# Side-chain substitutions in a minibinder against a *Capnocytophaga* GH-E family nuclease

The target was a GH-E family nuclease from *Capnocytophaga*, possibly a single domain of it.

Target sequence: MDLLGLTRGKRVKDLPKNLQRRPKWRKETKDYLYENSEKTEDGKYISAKTGNPIEPGDEIIGHQNQSWREYQEATENQNKTRREVIDDYNDLSNLGFEDKRESSSDGGKYRGYEH

Starting binder sequence: QKMTRLERQKFLAEFFNRLRRQARKIWKKSPGLSLKTVRRVLKRHAVKPFRRKVEALDDEESRRKLIKAAEKRNKQLEAQLKRLQAAAKKKAAQ

Here is the predicted structure of the unmutated complex.
């Protein structure tokens, strides 16, 4: 149950045009994560969120500092160019693998996106 | 001499990965250690070397940007450490 309220944030169509569409991951972003993310000795990627091993094929790329929704709503991002938005989305220092099975749970309260 | 945006991102990513890896190793060996104690160990063995590397850079703009970006991540890093602690305590209780 969400105790913070009955009102939602801004609708996507009310955002600046450059913030409406979620960017895609660049090839070099994906390549970096697959090449450089920590693995167990038996070759499984390790969740940046929990430290648990991720079964092959279940890894997803997650923003570690701000969710996409939080980014879209943050005042400091409202006047960014589309190029800047894509660059921020692909910021390697803000990315890590997460387990898609863990990311579908309520355990993500520190991300803030649930609101 | 002057770091690119991509080079700064990789530099920070390596720091965060090392910090999490060291935290995981500490709690694997000693699952009962408090978050406070582990933070103190990480400050000595991960954060202090990182700050020395940053301070050794010639480019003041790069130094400032690296420190600012690392500080911006502080809340999320704290949350990640708590999750690693909880996972280690759960595994030790099995």
């Amino acid at each position: 149950m969400d105790l913070l309220g009955l009102t939602r944030g801004k609708r996507v169509k009310d955002l600046p045009k450059n913030l409406q569409r979620r960017p895609k991951w660049r090839k070099e972003t994906k390549d970096y994560l697959y090449e450089n993310s920590e693995k167990t000795e038996d070759g499984k990627y390790i969740s940046a969120k929990t430290g648990n091993p991720i079964e092959p094929g279940d890894e997803i790329i997650g923003h570690q500092n701000q969710s996409w929704r939080e980014y879209q709503e943050a005042t400091e991002n409202q006047n960014k160019t589309r190029r800047e938005v894509i660059d921020d989305y692909n910021d390697l220092s803000n990315l890590g693998f997460e387990d898609k099975r863990e990311s579908s749970s309520d355990g993500g309260k520190y991300r803030g996106y649930e609101h | 001499q002057k770091m690119t945006r991509l080079e700064r991102q990789k530099f920070l990513a390596e720091f965060f990965n090392r910090l999490r890896r060291q935290a995981r190793k500490i709690w694997k060996k000693s699952p009962g250690l408090s978050l406070k104690t582990v933070r103190r160990v990480l400050k000595r063995h991960a954060v202090k070397p990182f700050r020395r590397k940053v301070e050794a850079l010639d480019d003041e703009e790069s130094r400032r940007k690296l420190i600012k970006a690392a500080e911006k991540r502080n809340k999320q890093l704290e949350a990640q450490l708590k999750r690693l602690q909880a996972a280690a305590k759960k595994k030790a209780a099995q």

All structures and binding outcomes described here were computed, not measured in the laboratory.

## Helix 1 and the target's Asp87–Ser93 segment

Round 1 changed binder Leu6 to Val, Gln9 to Tyr, Phe16 to Gln and Gln80 to Val. Leu6 had rested on target Leu92 and Phe16 on Ser93; Gln9 had touched Asp91 and hydrogen-bonded to the Leu92 backbone, and Gln80 had bonded to Gln64. Following these substitutions, the binder was predicted to bind more weakly than the template, the best design so far and at this stage the starting one. The variant could not be placed reliably, and no single substitution could be blamed.

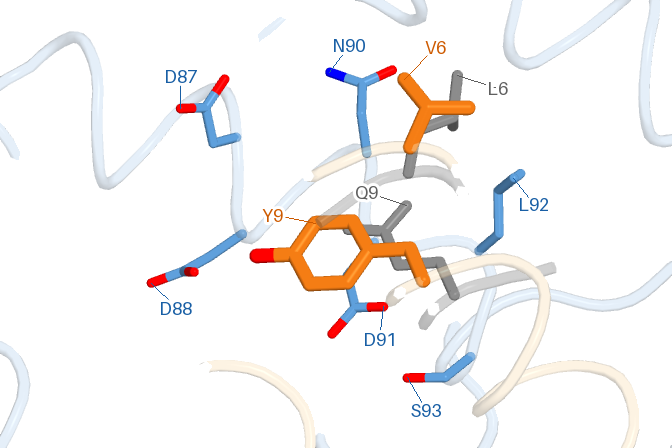
Gln9 to Tyr and Leu6 to Val near target Asp91, Leu92 and Ser93, with old side chains gray, new ones orange and target residues blue. Each close-up shows one of several predicted models, with close polar atoms joined by dashes; the text follows the consensus of the predictions, so the two can differ.

Round 2 changed Arg5, which formed a salt bridge with target Asp87, to Glu, and Ala79, which had no regular partner, to Tyr. The pair was expected to leave the complex about as stable as before, and the template was retained. Neither new residue held a target contact, suggesting that the salt bridge was dispensable.

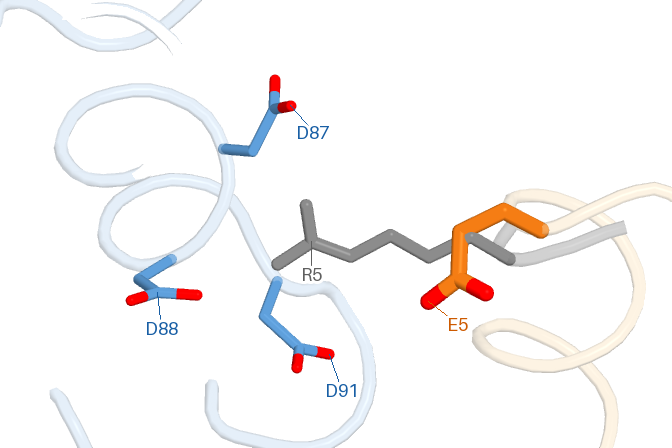
Arg5 to Glu beside target Asp87, Asp88 and Asp91.

Round 3 combined Arg5 to His, Leu12 to Thr, Arg20 to Tyr and Lys72 to Gln. Besides Arg5's salt bridge, Leu12 had grazed target Ser93 and Arg20 had grazed Ala48, while Lys72 made no steady contact. The variant's predicted affinity came out far behind the template's. With no dependable binding position, the cause remained unresolved.

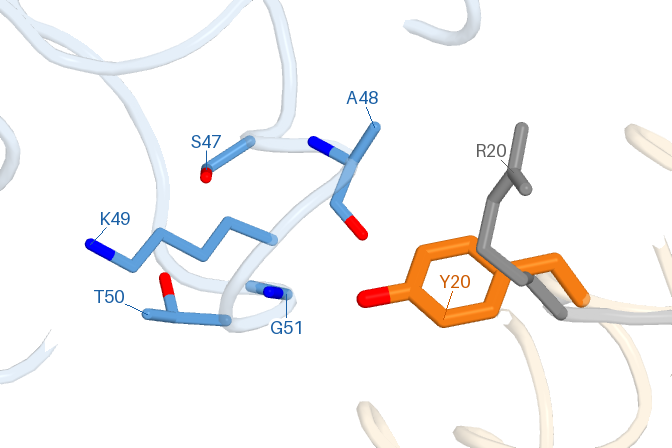
Arg20 to Tyr near target Ala48, Lys49 and Thr50, with the two designs superposed.

Round 4 tested Gln9 to Tyr alone, replacing the amide that bonded to the target's Leu92 backbone. Benchmarked against the template, this variant ranked far lower for predicted binding. Its placement was uncertain, but a rigid aromatic ring probably could not reproduce the reach and bonding geometry of glutamine.

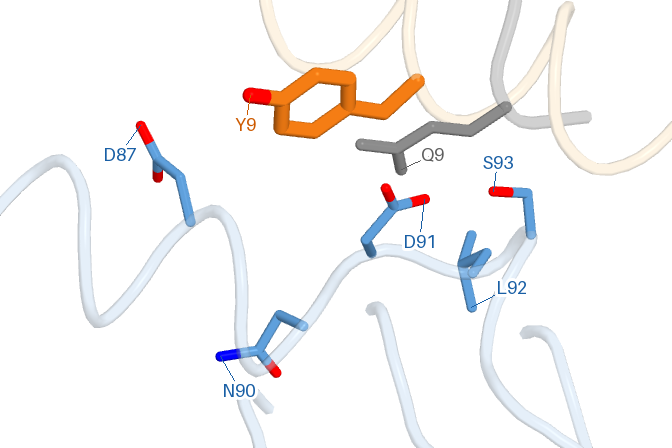
Gln9 to Tyr beside target Asp91, Leu92 and Ser93.

Round 5 changed Arg5 to Leu, Leu6 to Met, Lys10 to Gln and Ala87 to Met. The first three had touched target Asp87, Leu92, and both Tyr32 and Leu92, respectively, and binder Ala87 had brushed target Thr50. Computed affinity was lower than the template's, and no convincing complex emerged. Disturbing both Leu6 and Lys10 may have loosened the hold on Leu92.

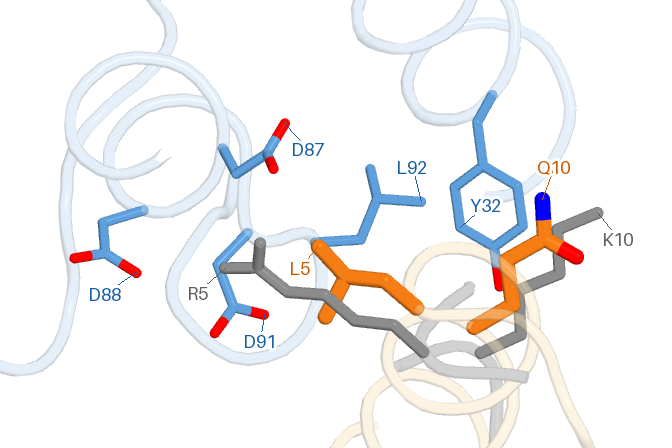
Lys10 to Gln and Arg5 to Leu near target Tyr32, Asp87 and Leu92.

## Helix 3 at target Asn65

Round 6 changed Gln76, which lay against target Asn65 from helix 3, to His. The prediction was a large improvement in binding, and the variant became the template. His76 still met Asn65, while binder Arg24 gained packing against target Ile46. A flat, rigid ring may have offered the asparagine amide a better surface than flexible glutamine did.

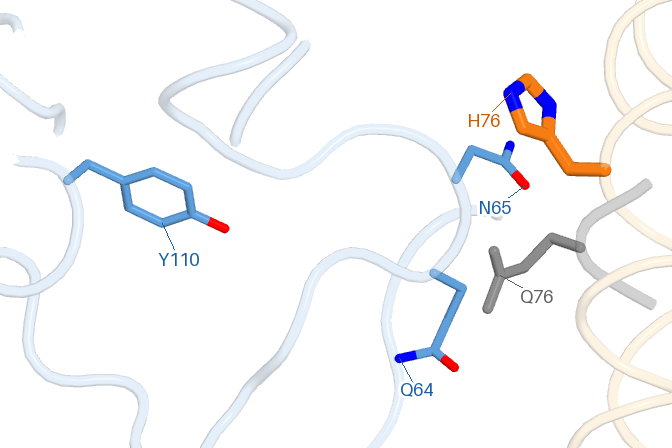
Gln76 to His with target Gln64, Asn65 and Tyr110.

Round 7 changed His76, the partner of target Asn65, to Arg, along with Arg18 to Met, Glu55 to Gly and Lys65 to Arg at binder positions without steady contacts. Following these substitutions, modelled binding was weaker. Arg76 did not engage the target, and the binder shifted. Arg20 reached target Gln64 and Asn65 and Arg24 bonded to the Ala48 backbone, but packing on Leu92 and Glu38 was lost. Removal of the ring was a plausible cause, although it was not isolated.

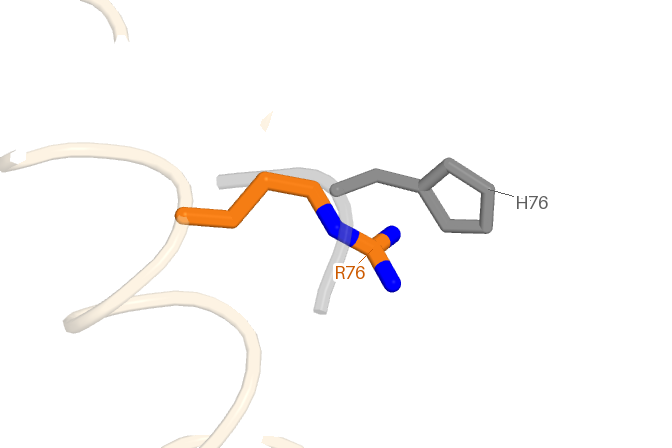
His76 to Arg with the two designs superposed and no target residue near enough to draw.

## Helix 1 at target Tyr32 and Glu38

Round 8 changed Lys10, which lay across target Tyr32 and Leu92, to Met. This substitution was expected to weaken the complex. Met10 kept both contacts; elsewhere, binder Gln80 bonded to target Asn65, and binder Lys72 came near the like-charged target Lys80. Since methionine mimics lysine's greasy stem but lacks its charge, the amino group probably mattered, perhaps because this part of the target is acidic.

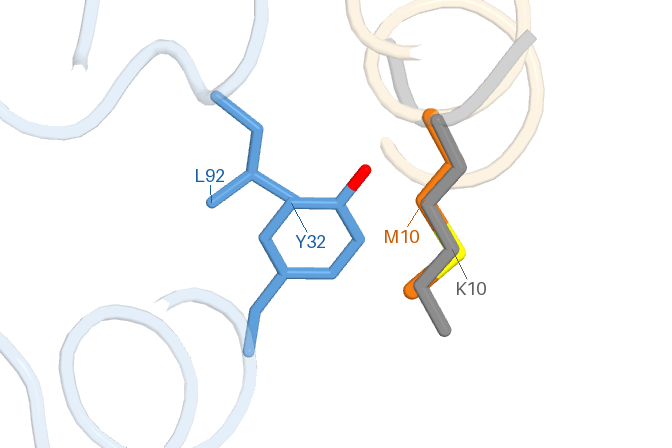
Lys10 to Met against target Tyr32 and Leu92.

Round 9 changed the same Lys10 to Glu, and Leu84, which rested on target Thr50, to Met. Predicted affinity came out far behind the template's. Both new residues kept their predecessors' partners, but Leu6 lost target Leu92. The result fitted a preference for positive charge at position 10, though Met84 may have contributed.

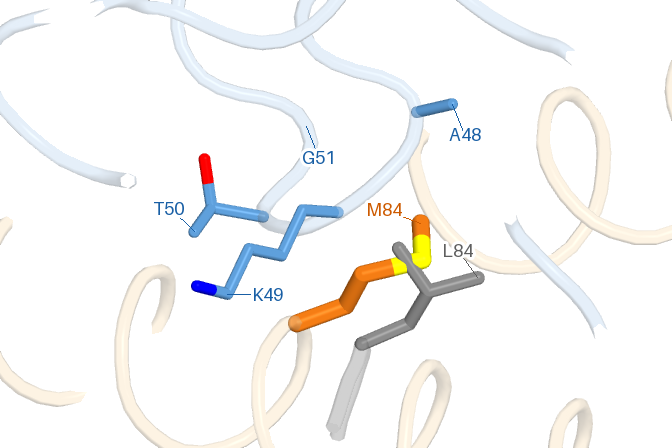
Leu84 to Met beside target Lys49, Thr50 and Gly51.

Round 10 changed Arg24 to Tyr. The arginine had formed a salt bridge with target Glu38 and packed against Ile46 and Gly51. Against the template, the variant ranked lower for predicted binding. Tyr24 lay on Thr50 and Gly51, and binder Arg21 took up a salt bridge with Glu38. As Glu38 still had a partner, an awkward fit of the broad ring against this loop may have mattered more than the lost charge.

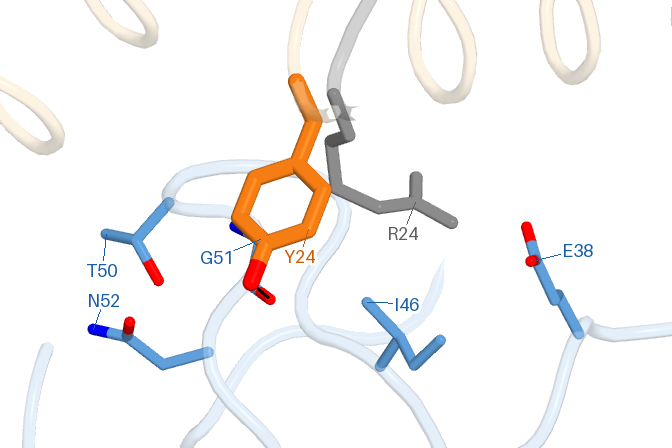
Arg24 to Tyr among target Glu38, Ile46, Thr50 and Gly51.

Round 11 repeated Arg24 to Tyr and added Gln80 to Trp, Arg83 to Lys and Lys91 to Glu. Gln80 had bonded to the target's Gln64 backbone, Arg83 had lain against Lys49, and Lys91 had skimmed Asn52 and Pro53. Computed affinity was far lower than the template's. The binder moved, with Tyr24 bonding to the backbone of target Ala48 and Lys49 and the other new residues out of contact. Leu6 left target Leu92, and Arg73 lost its links to Asp91 and Ser93. Tyrosine's new bonds apparently could not make up for these losses.

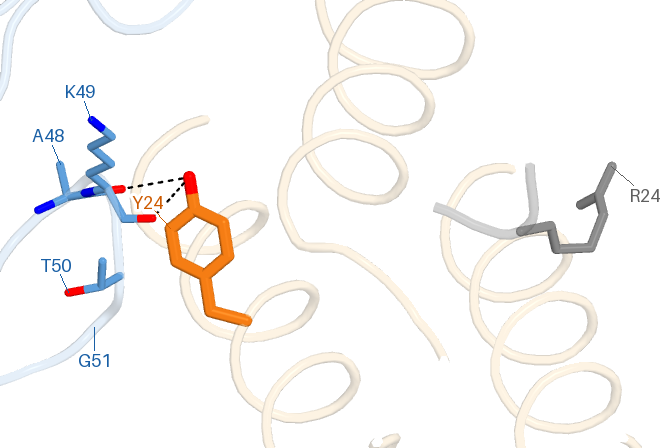
Arg24 to Tyr near target Ala48, Lys49 and Thr50, with the two designs superposed.

## The supporting scaffold and the helix 3 face

Round 12 changed Lys43, a helix 2 residue with no regular target contact, to Gly. The prediction was a large impairment of binding. Gly43 made no contact either, yet the binder shifted, separating Arg24 from target Ile46 and Arg73 from Asp91 and Ser93. Glycine favors helices poorly and may have loosened the scaffold behind the binding helices.

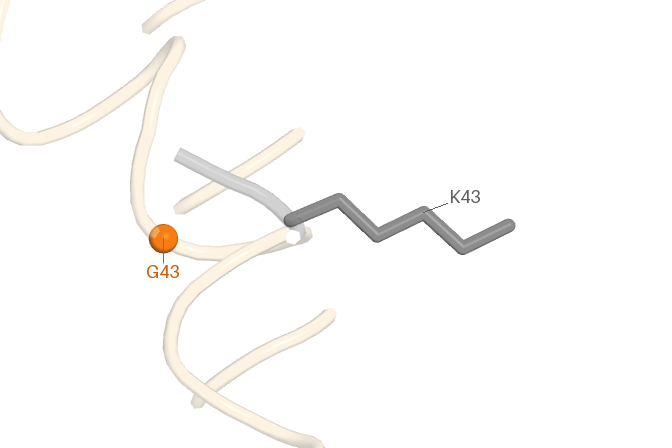
Lys43 to Gly with the two designs superposed and no target residue within drawing range.

Round 13 changed His76, still against target Asn65, to Phe, together with Gly32 to Asn, Glu55 to Gly and Ile67 to Lys at binder positions lacking steady contacts. Following these substitutions, the binder was predicted to bind more strongly, and all four passed into the new template. Phe76 covered both Asn65 and Gln66, while the others remained off the interface. The larger ring was an attractive explanation, but indirect effects of its companions could not be excluded.

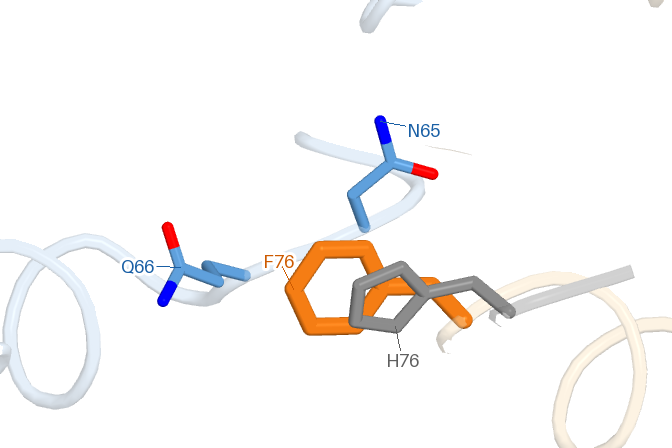
His76 to Phe against target Asn65 and Gln66.

## Contacts around target Ser93 and Lys49

Round 14 changed Leu12, which now packed against target Ser93, to Ser. The substitution was expected to weaken the complex. Ser12 scarcely reached Ser93, and the binder settled differently. Ala13, Phe16 and Arg20 gained packing on target Leu92, Ser93 and Gln64, respectively, but Leu6 and Gln9 lost their packing and backbone bond at Leu92, and Phe76 left Asn65. Leucine's bulk had probably helped to seat helix 1.

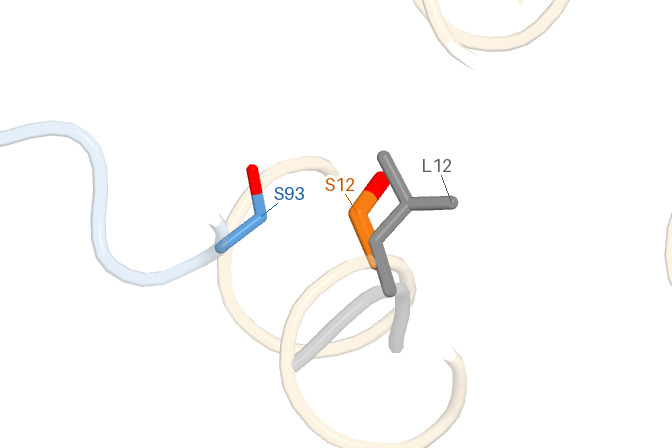
Leu12 to Ser beside target Ser93.

Round 15 combined Gln9 to Met, Leu12 to Arg, Arg20 to Leu and Arg73 to Met. Gln9 and Leu12 had held the target's Asp91–Ser93 stretch, and Arg20 had lightly touched Ala48 and Gln64. Arg73 had packed on Asn65, paired with Asp91 and hydrogen-bonded to Ser93. Predicted affinity came out far behind the template's, and no reliable arrangement was found. Methionine could not have replaced the polar bonds of Gln9 or Arg73, which may explain part of the loss.

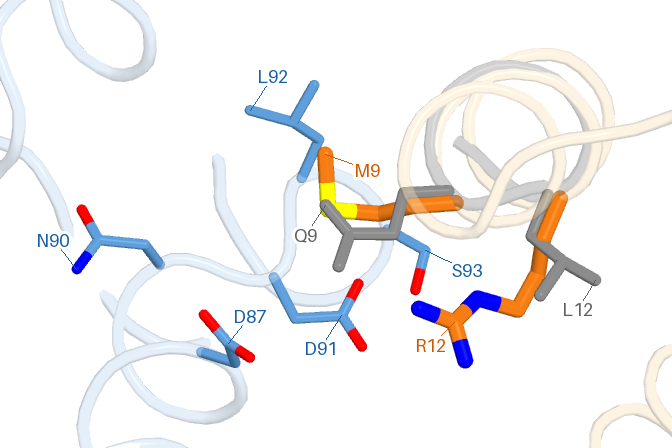
Gln9 to Met and Leu12 to Arg near target Asp91, Leu92 and Ser93, with the two designs superposed.

Round 16 changed Arg5 to Tyr, Arg24 to Ser, Arg73 to Tyr and Arg83 to Trp. These arginines had formed salt bridges with target Asp87, Glu38 and Asp91 and packed against Lys49, respectively. Benchmarked against the template, the variant ranked far lower for predicted binding and had no trustworthy placement. Removing so much positive charge opposite an acidic surface was a likely factor.

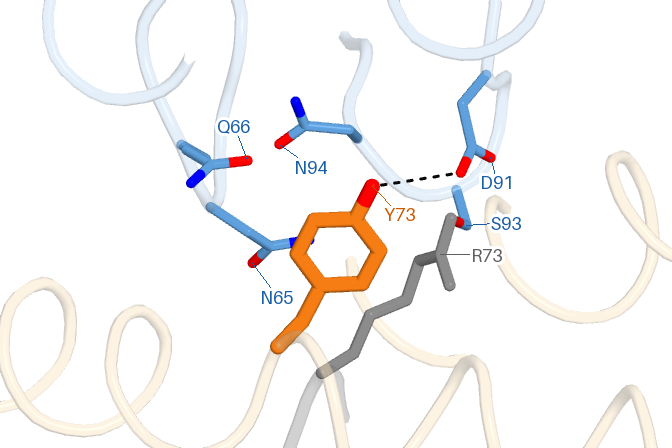
Arg73 to Tyr among target Asn65, Asp91 and Ser93.

Round 17 changed Arg73, which linked target Asn65, Asp91 and Ser93, to Phe, and binder Ala87, which sat on target Thr50, to Glu. Computed affinity was far lower than the template's, and the binding position was again uncertain. Either the loss of arginine's polar bonds or the crowding of a carboxylate against Thr50 could have been responsible.

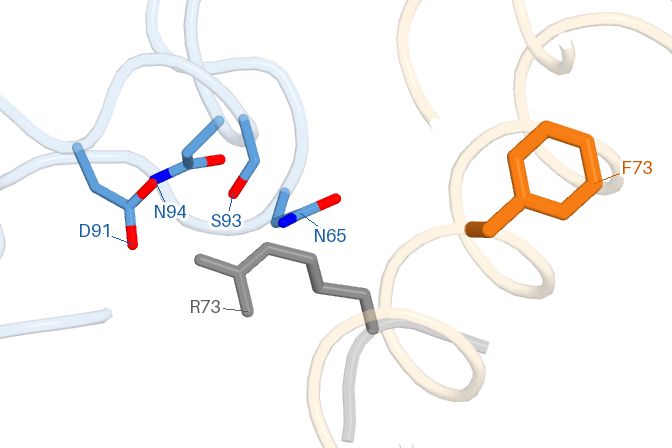
Arg73 to Phe near target Asn65, Asp91 and Ser93, with the two designs superposed.

Round 18 changed Arg24, which paired with target Glu38 and touched Gly51, to Ile, and Arg83, which lay against Lys49, to His. The prediction was an improvement in binding, and both were carried forward. Ile24 kept the Gly51 contact and His83 the Lys49 contact. Phe16, Arg20 and Arg73 gained packing on target Ser93, Ala48 and Gln64, respectively, although Gln80 lost its bond to the Gln64 backbone. Compact isoleucine may have suited the glycine's flat surface, and largely neutral histidine may have eased repulsion from Lys49, but neither was tested alone.

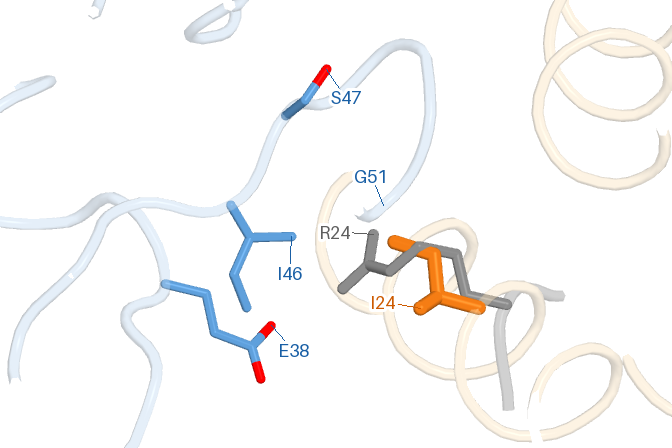
Arg24 to Ile near target Glu38, Ile46 and Gly51.

## What the predictions favor at this interface

The round 18 variant was the best overall, with a confidently modelled interface and far stronger predicted binding than the starting design. It differed from that design at Ile24, Asn32, Gly55, Lys67, Phe76 and His83.

Final binder sequence: QKMTRLERQKFLAEFFNRLRRQAIKIWKKSPNLSLKTVRRVLKRHAVKPFRRKVGALDDEESRRKLKKAAEKRNKFLEAQLKHLQAAAKKKAAQ

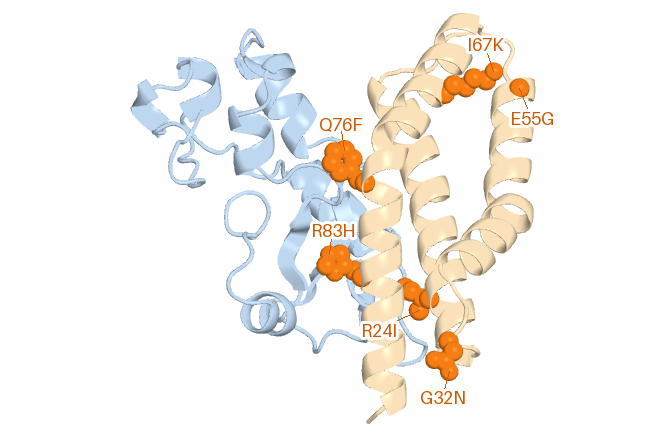
The final complex, with the target pale blue, the binder pale orange and side chains that differ from the start as orange spheres.

On helix 1, the predictions favored Gln9 for its bond to the target's Leu92 backbone, a positively charged Lys10 over Tyr32 and Leu92, and a bulky, nonpolar Leu12 against Ser93. Leu6 and Phe16 completed this patch. Position 24 accepted a compact hydrophobic residue at target Gly51, with Arg21 supplying the salt bridge to Glu38. Arg5, finally paired with target Asp88, appeared less important.

On helix 3, the clearest preference was for an aromatic ring at position 76, against target Asn65 and, with phenylalanine, Gln66. His83, Leu84 and Ala87 covered the target's Lys49–Thr50 loop, and Gln80 hydrogen-bonded to Gln64. Arg73, which ended up at Gln64 as well, seemed worth keeping, although it was only ever replaced alongside other residues.

The predictions disfavored tyrosine at positions 9 and 24, loss of the positive charge at position 10, a small polar residue at position 12, and glycine at position 43, even though that position made no steady contact with the target.